The target is a bacterial ferrous iron transporter FeoA-like domain-containing protein.

Target sequence: MTLWDLKQGTSATVESFCTALQSEYRTRLSELGFHPGEQIACVLSPSLGAPKLYRVNNTVYSLDDSVASLITVA

Starting nanobody sequence: QVQLQESGGGLVQPGGSLRLSCAASGFTSDRYVDSWVRQAPGEGREWVSSIDSGAGFTYYADSVKGRFTIARDNVKNTLYLLMDSLKSDDTAVYYCARFDADTEEESWGQGTQVTVSS

The predicted pose of the binder on its target:
């Protein structure tokens, strides 16, 4: 499943980045702690169209569908 | 006590511009996501735009993309929404909201009315 599919209040482990994810985004996400093996929690899933909020390493980041759908989680 | 207070709403003609402000006070975390959400009469809330304090990512709903700009002044602890090319469909009460990463709680302001009418 993708990170975008993660329901509010649930967690998953980062598995890989889809090859379609631009290298600039991969670098930025890696700097923020989105590495394979890291546990990510979805802490808020607002209304349709809004970015979802994810907790990584005790901080929260927003990612929209265009990015979060390209991150595979297990 | 945390507070969010919106201001800058008003009556404007179609094609006009407004800048909304949201002053934040009492928050202790520097990690949060701020959003603008609007509610038209008789309708549910519609997300408008968000800005992330850590990563600096900005996001817009398709209905406002290219017309609205979200910005944040960290010195004044104030969130802005710059609205250009306003349409009658933009008429709503605009709320700011903050999700605080430390408490994992969402706070809402009281809203400011924006009316776009000729």

All structures and binding outcomes here are computed predictions, not measurements.

Round 1 changes the binder's alanine 101 to leucine in CDR3. The starting design, our baseline, has no reliable placement on the target, so Ala101 has no assignable contacts. Would this variant outcompete the baseline for the target?

Prediction: No, plausibly it would lose. The placement stays uncertain, leaving no contacts to explain why.

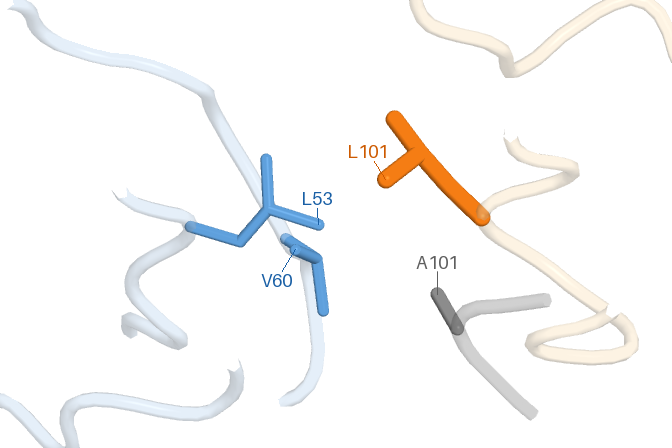
Alanine 101 to leucine near target Leu53 and Val60, with the old side chain gray, the new one orange and target residues blue. The close-ups each come from a single predicted structure, whose polar contacts are dashed; only those that persist from model to model count as bonds in the text.

Round 2 changes the binder's valine 33 to tyrosine in CDR1 and alanine 55 to tryptophan in CDR2. Neither old residue has a known partner. Does the pair favour binding or disfavour it?

Prediction: Disfavours it. The nanobody still finds no settled position, so the cause is unclear. The starting design remains the baseline.

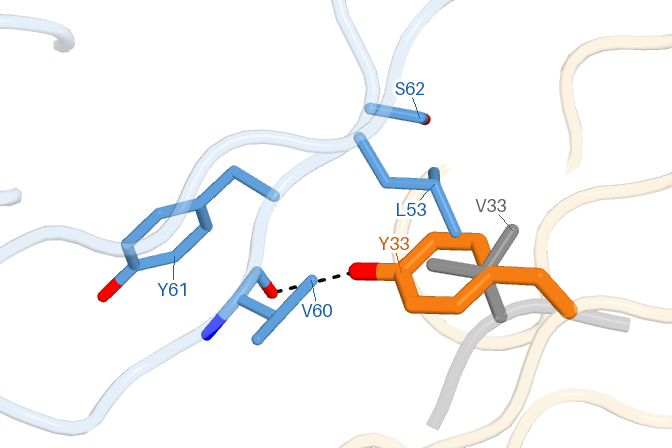
Valine 33 to tyrosine, with target Leu53, Val60, Tyr61 and Ser62.

Round 3 changes the binder's alanine 55 to leucine and, in CDR3, phenylalanine 99 to isoleucine and glutamate 104 to tyrosine. The old contacts are again undefined. How should this variant rank against the baseline in binding?

Prediction: Above it, and all three changes carry forward. The nanobody now has a defined position: Leu55 lies against target Leu32 and Tyr61, Ile99 meets target Leu44, and Tyr104 rests on target Val43 while hydrogen bonding to Arg55. Covering these largely hydrophobic patches probably helps, though no single change can take the credit.

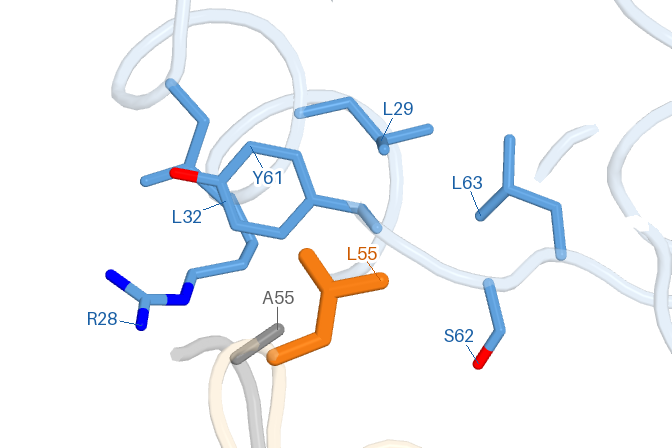
Alanine 55 to leucine, with target Leu29, Leu32, Tyr61 and Leu63.

Round 4 changes the binder's glycine 54 to leucine in CDR2. The glycine's backbone hydrogen bonds to Arg28 on a target helix. Would this variant outcompete the baseline?

Prediction: No, plausibly it would lose. Leu54 reaches target Tyr61, but the bond to Arg28 disappears. Glycine may allow a loop shape that a bulky residue strains.

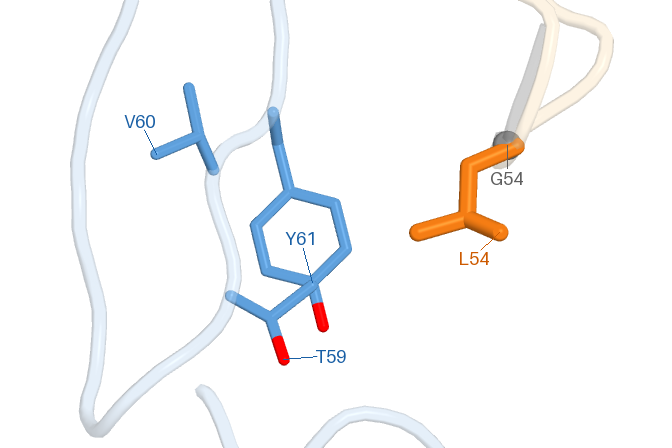
Glycine 54 to leucine, with target Thr59, Val60 and Tyr61.

Round 5 changes the binder's arginine 31 to serine in CDR1 and phenylalanine 57 to isoleucine in CDR2. Arg31 grazes target Thr59 and Val60, while Phe57 nestles among target Tyr25, Arg28, Leu29 and Leu63. Do these changes favour binding or disfavour it?

Prediction: They strongly disfavour it, and the nanobody can no longer be placed reliably. Isoleucine may be a poor substitute for a broad ring between the target's helix and strand, but losing Arg31 could also matter.

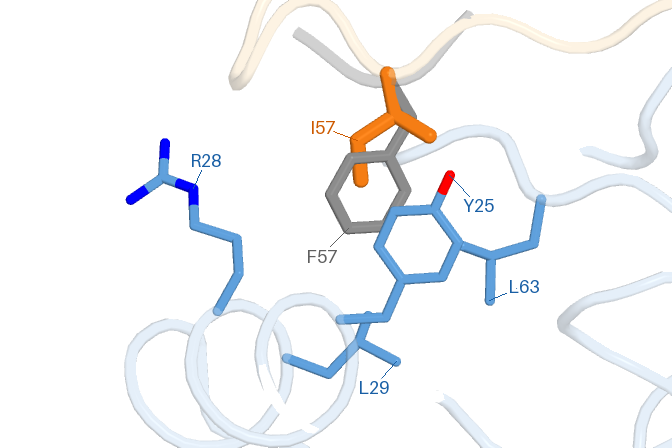
Phenylalanine 57 to isoleucine, overlaid on the earlier pose, with target Tyr25, Arg28, Leu29 and Leu63.

Round 6 changes the binder's valine 33 to threonine. Val33 sits against Ser62 on a target strand. Where should this variant rank against the baseline in binding?

Prediction: Above it, so Thr33 joins the baseline. It keeps the contact with target Ser62 and adds a hydrogen bond. Threonine has nearly valine's shape with a hydroxyl replacing a methyl, which likely suits this small polar partner.

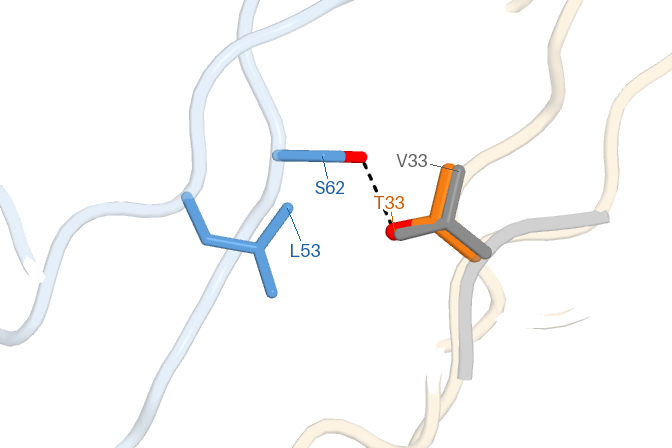
Valine 33 to threonine, with target Leu53 and Ser62.

Round 7 changes the binder's glycine 54 to tryptophan. In this baseline, Gly54 has no persistent contact with the target. Would the variant outcompete the baseline?

Prediction: No, plausibly it would lose. Trp54 leans on target Tyr61 and its backbone bonds to target Arg28, so the contacts alone do not explain the result. As with leucine, the cost may lie in giving up glycine's backbone freedom.

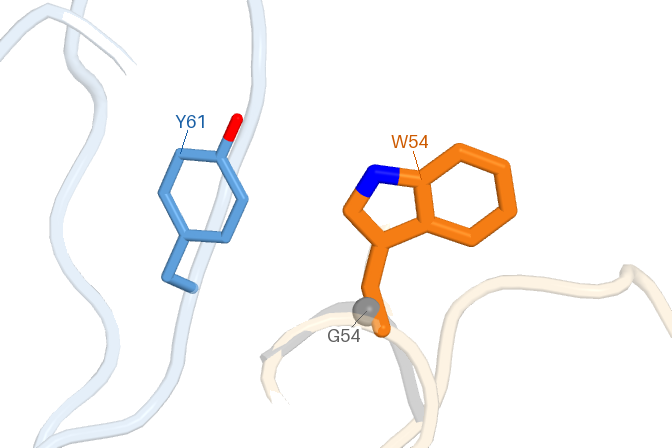
Glycine 54 to tryptophan, with target Tyr61.

Round 8 changes the binder's aspartate 52 to glutamate in CDR2 and tyrosine 104 to histidine. Asp52 hydrogen bonds to the backbone and side chain of target Ser62, and Tyr104 engages target Val43 and Arg55. Does this pair favour binding or disfavour it?

Prediction: Disfavours it heavily, leaving no dependable arrangement of the complex. Glutamate keeps the charge but may overshoot target Ser62, while histidine offers a shorter, more polar ring. Either or both could be responsible.

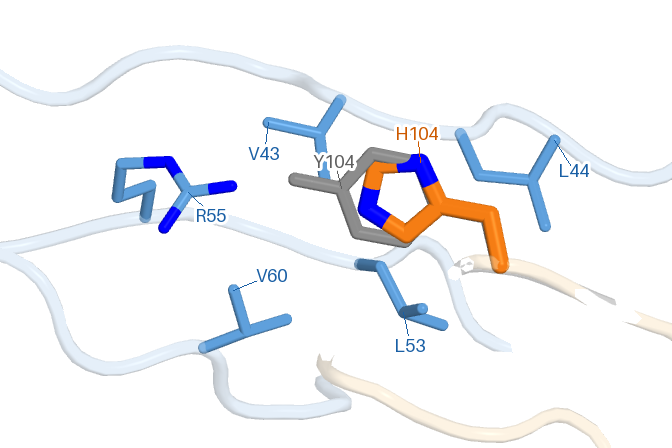
Tyrosine 104 to histidine, with target Val43, Leu53, Arg55 and Val60.

Round 9 changes the binder's serine 53 to proline in CDR2. Ser53 makes no lasting contact with the target. How should this variant rank against the baseline in binding?

Prediction: Far below it. Pro53 gains no steady partner, and the binder's Phe57 loses touch with target Leu29. Proline restricts the backbone and lacks an amide hydrogen, so it may distort the loop that positions Phe57.

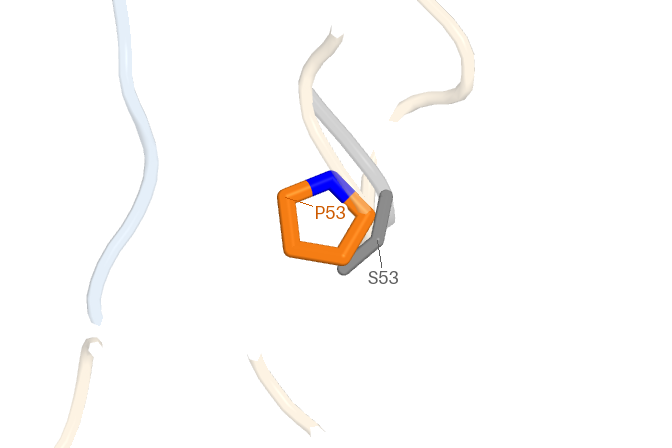
Serine 53 to proline, with no target residue near enough to draw.

Round 10 changes the binder's arginine 31 to methionine and, in CDR2, serine 50 to tyrosine and tyrosine 59 to isoleucine. Arg31 now bonds to the backbone of target Val60 and touches Tyr61. Ser50 meets target Pro51. Tyr59 spans target Pro51, Ser62, Leu63 and Asp64, bonding to the Ser62 backbone. Would this variant outcompete the baseline?

Prediction: No, plausibly it would lose by a wide margin. Its position on the target becomes uncertain. Methionine and isoleucine lack the old polar groups, and tyrosine may crowd target Pro51, but these effects cannot be separated.

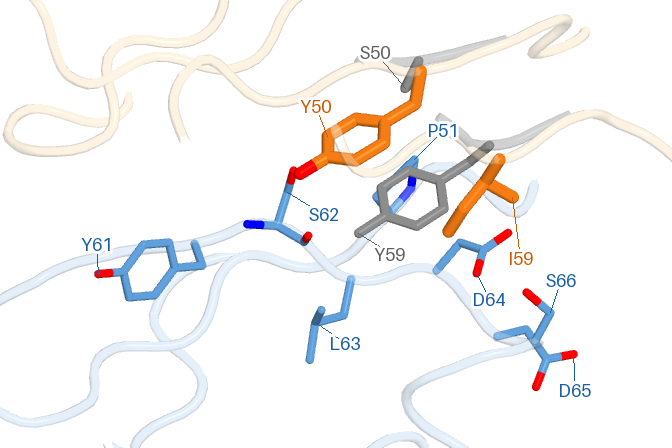
Tyrosine 59 to isoleucine and serine 50 to tyrosine, overlaid on the earlier pose, with target Pro51, Ser62, Leu63 and Asp64.

Round 11 changes the binder's tyrosine 104 to glutamate, the starting residue. Tyr104 covers target Val43 and hydrogen bonds to Arg55. Does the change favour binding or disfavour it?

Prediction: Disfavours it. Glu104 only brushes those two residues. Although an acid might seem a natural partner for arginine, this patch appears to prefer a ring that covers nonpolar surface while presenting a hydroxyl.

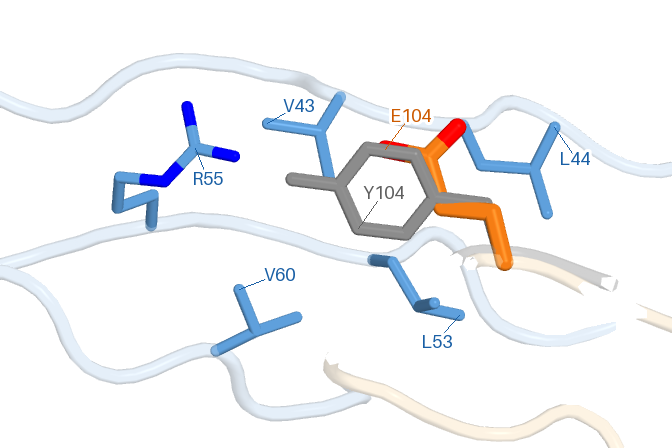
Tyrosine 104 to glutamate, with target Val43, Leu53, Arg55 and Val60.

Round 12 changes the binder's threonine 33 to glutamate, tyrosine 59 to glutamine and tyrosine 104 to serine. Thr33 and Tyr59 both bond to target Ser62, Tyr59 also covers target Pro51, Leu63 and Asp64, and Tyr104 holds target Val43 and Arg55. How should this variant rank against the baseline in binding?

Prediction: Far below it. No trustworthy placement emerges. Removing both rings probably sacrifices much buried surface, and glutamate may be too long beside target Ser62, though each change's share is unknown.

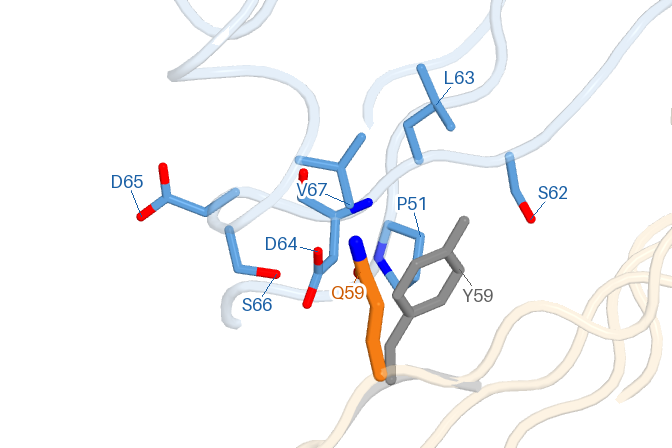
Tyrosine 59 to glutamine, overlaid on the earlier pose, with target Pro51, Ser62, Leu63 and Asp64.

Round 13 changes the binder's tyrosine 32 to histidine in CDR1 and alanine 101 to leucine. Tyr32 has no regular target partner, while Ala101 touches target Val60. Would this variant outcompete the baseline?

Prediction: Yes, plausibly it would, and both changes carry forward. His32 stays without steady contacts, but Leu101 reaches target Leu53 as well as Val60. Elsewhere, binder Leu55 gains target Leu63 and binder Tyr104 gains target Leu53, while binder Ile99 leaves target Leu44. Fuller hydrophobic packing is a likely reason, although His32 may contribute. The same leucine loses in round 1, perhaps because that design has no established interface to extend.

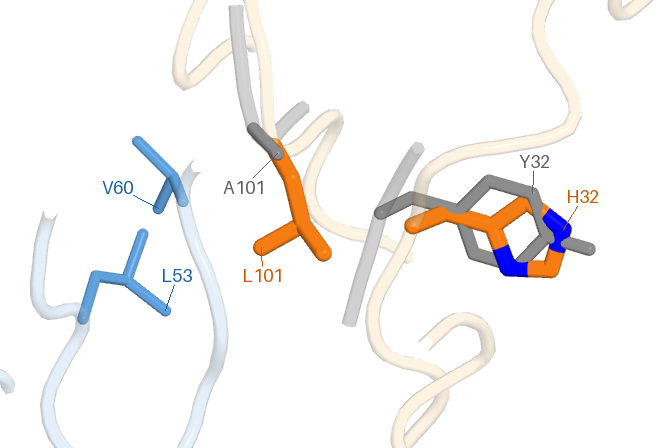
Alanine 101 to leucine and tyrosine 32 to histidine, with target Leu53 and Val60.

Round 14 changes the binder's threonine 33 to valine and tyrosine 104 to aspartate. Thr33 bonds to target Ser62, and Tyr104 now lies across target Val43, Leu53 and Val60 while bonding to Arg55. Does this pair favour binding or disfavour it?

Prediction: Disfavours it sharply. Val33 still touches target Ser62 but without the hydrogen bond, and Asp104 merely skims target Val43 and Leu53. Rounds 6 and 11 suggest that both changes cost something.

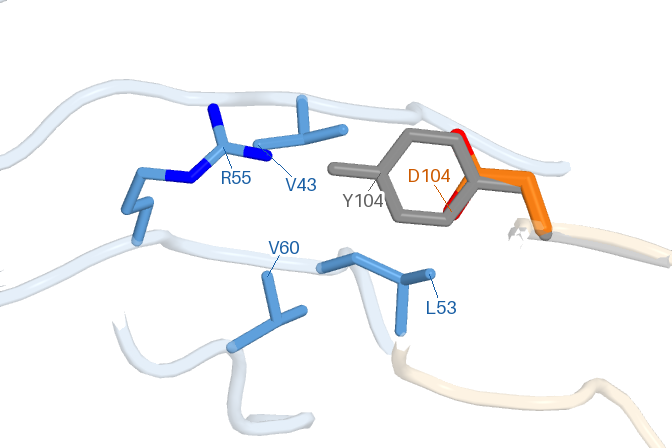
Tyrosine 104 to aspartate, with target Val43, Leu53, Arg55 and Val60.

Round 15 changes the binder's serine 50 to valine, aspartate 52 to tyrosine and tyrosine 59 to proline. Ser50 and Tyr59 touch target Pro51, Asp52 and Tyr59 bond to target Ser62, and Tyr59 extends over target Leu63 and Asp64. Where should this variant rank against the baseline in binding?

Prediction: Far below it, with no clear way of sitting on the target. Together the changes probably dismantle much of the hydrogen bonding around target Ser62, and proline may also disturb the binder's backbone.

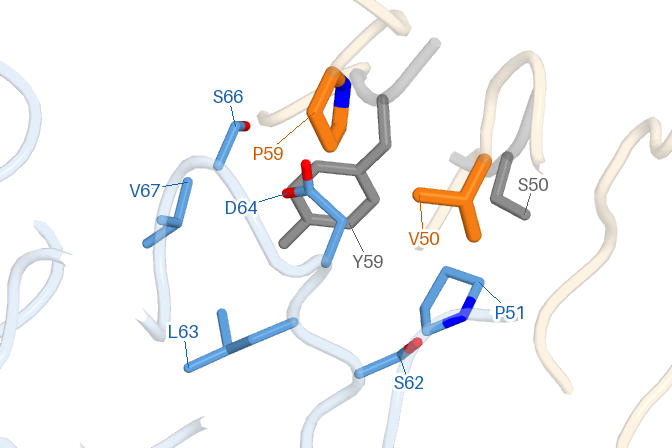
Tyrosine 59 to proline and serine 50 to valine, with target Pro51, Ser62, Leu63 and Asp64.

Round 16 changes the binder's arginine 31 to isoleucine. Arg31 hydrogen bonds to the backbone of target Val60. Would this variant outcompete the baseline?

Prediction: No, plausibly it would lose badly. Ile31 makes only glancing contact with target Val60, and the bond is gone. Because this change comes alone, it suggests that arginine's reach and polar tip matter here.

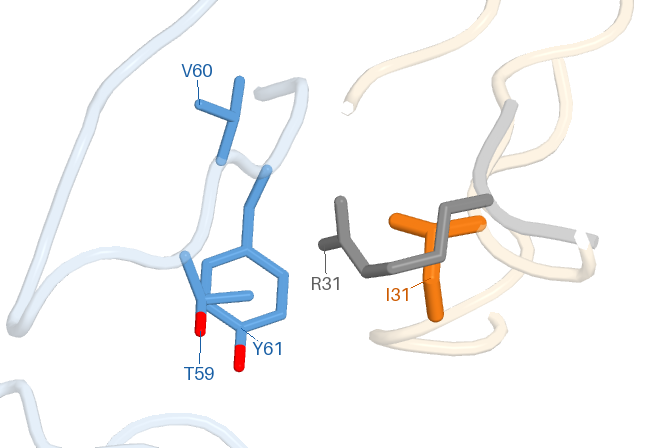
Arginine 31 to isoleucine, with target Thr59, Val60 and Tyr61.

The best design overall comes from round 13. It combines tyrosine 32 to histidine, valine 33 to threonine, alanine 55 to leucine, phenylalanine 99 to isoleucine, alanine 101 to leucine and glutamate 104 to tyrosine. It is predicted to bind far better than the start, with moderate confidence in the modelled interface.

Final sequence: QVQLQESGGGLVQPGGSLRLSCAASGFTSDRHTDSWVRQAPGEGREWVSSIDSGLGFTYYADSVKGRFTIARDNVKNTLYLLMDSLKSDDTAVYYCARIDLDTYEESWGQGTQVTVSS

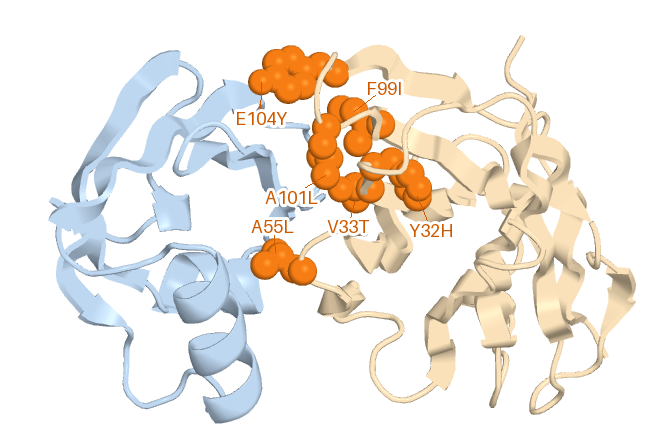
The whole final complex, with the target pale blue, the binder pale orange and side chains that differ from the start as orange spheres.

For this target, the predictions favour closely fitted polar contacts along the strand bearing Val60 and Ser62. On the binder, that means a long hydrogen bond donor at Arg31, a small hydroxyl-bearing residue at Thr33 and, apparently, a short acid at Asp52 and a hydroxyl-tipped ring at Tyr59.

Around these, they favour hydrophobic cover. Binder Leu55 and Phe57 bridge the target's helix and strand, while binder Leu101 and Tyr104 cover target Leu53 and Val60, the tyrosine also reaching Val43 and Arg55. Binder Ser50 and framework Trp47 meet the target loop at Pro51. The preferences at binder positions 50, 52, 55, 57 and 59, and the benefit of Leu101, rest on combined changes and are less certain.

The predictions argue against an acid at binder position 104, isoleucine at 31, bulk at 54, proline at 53, and combinations that strip away the interface's aromatic rings or its hydrogen bonds to target Ser62.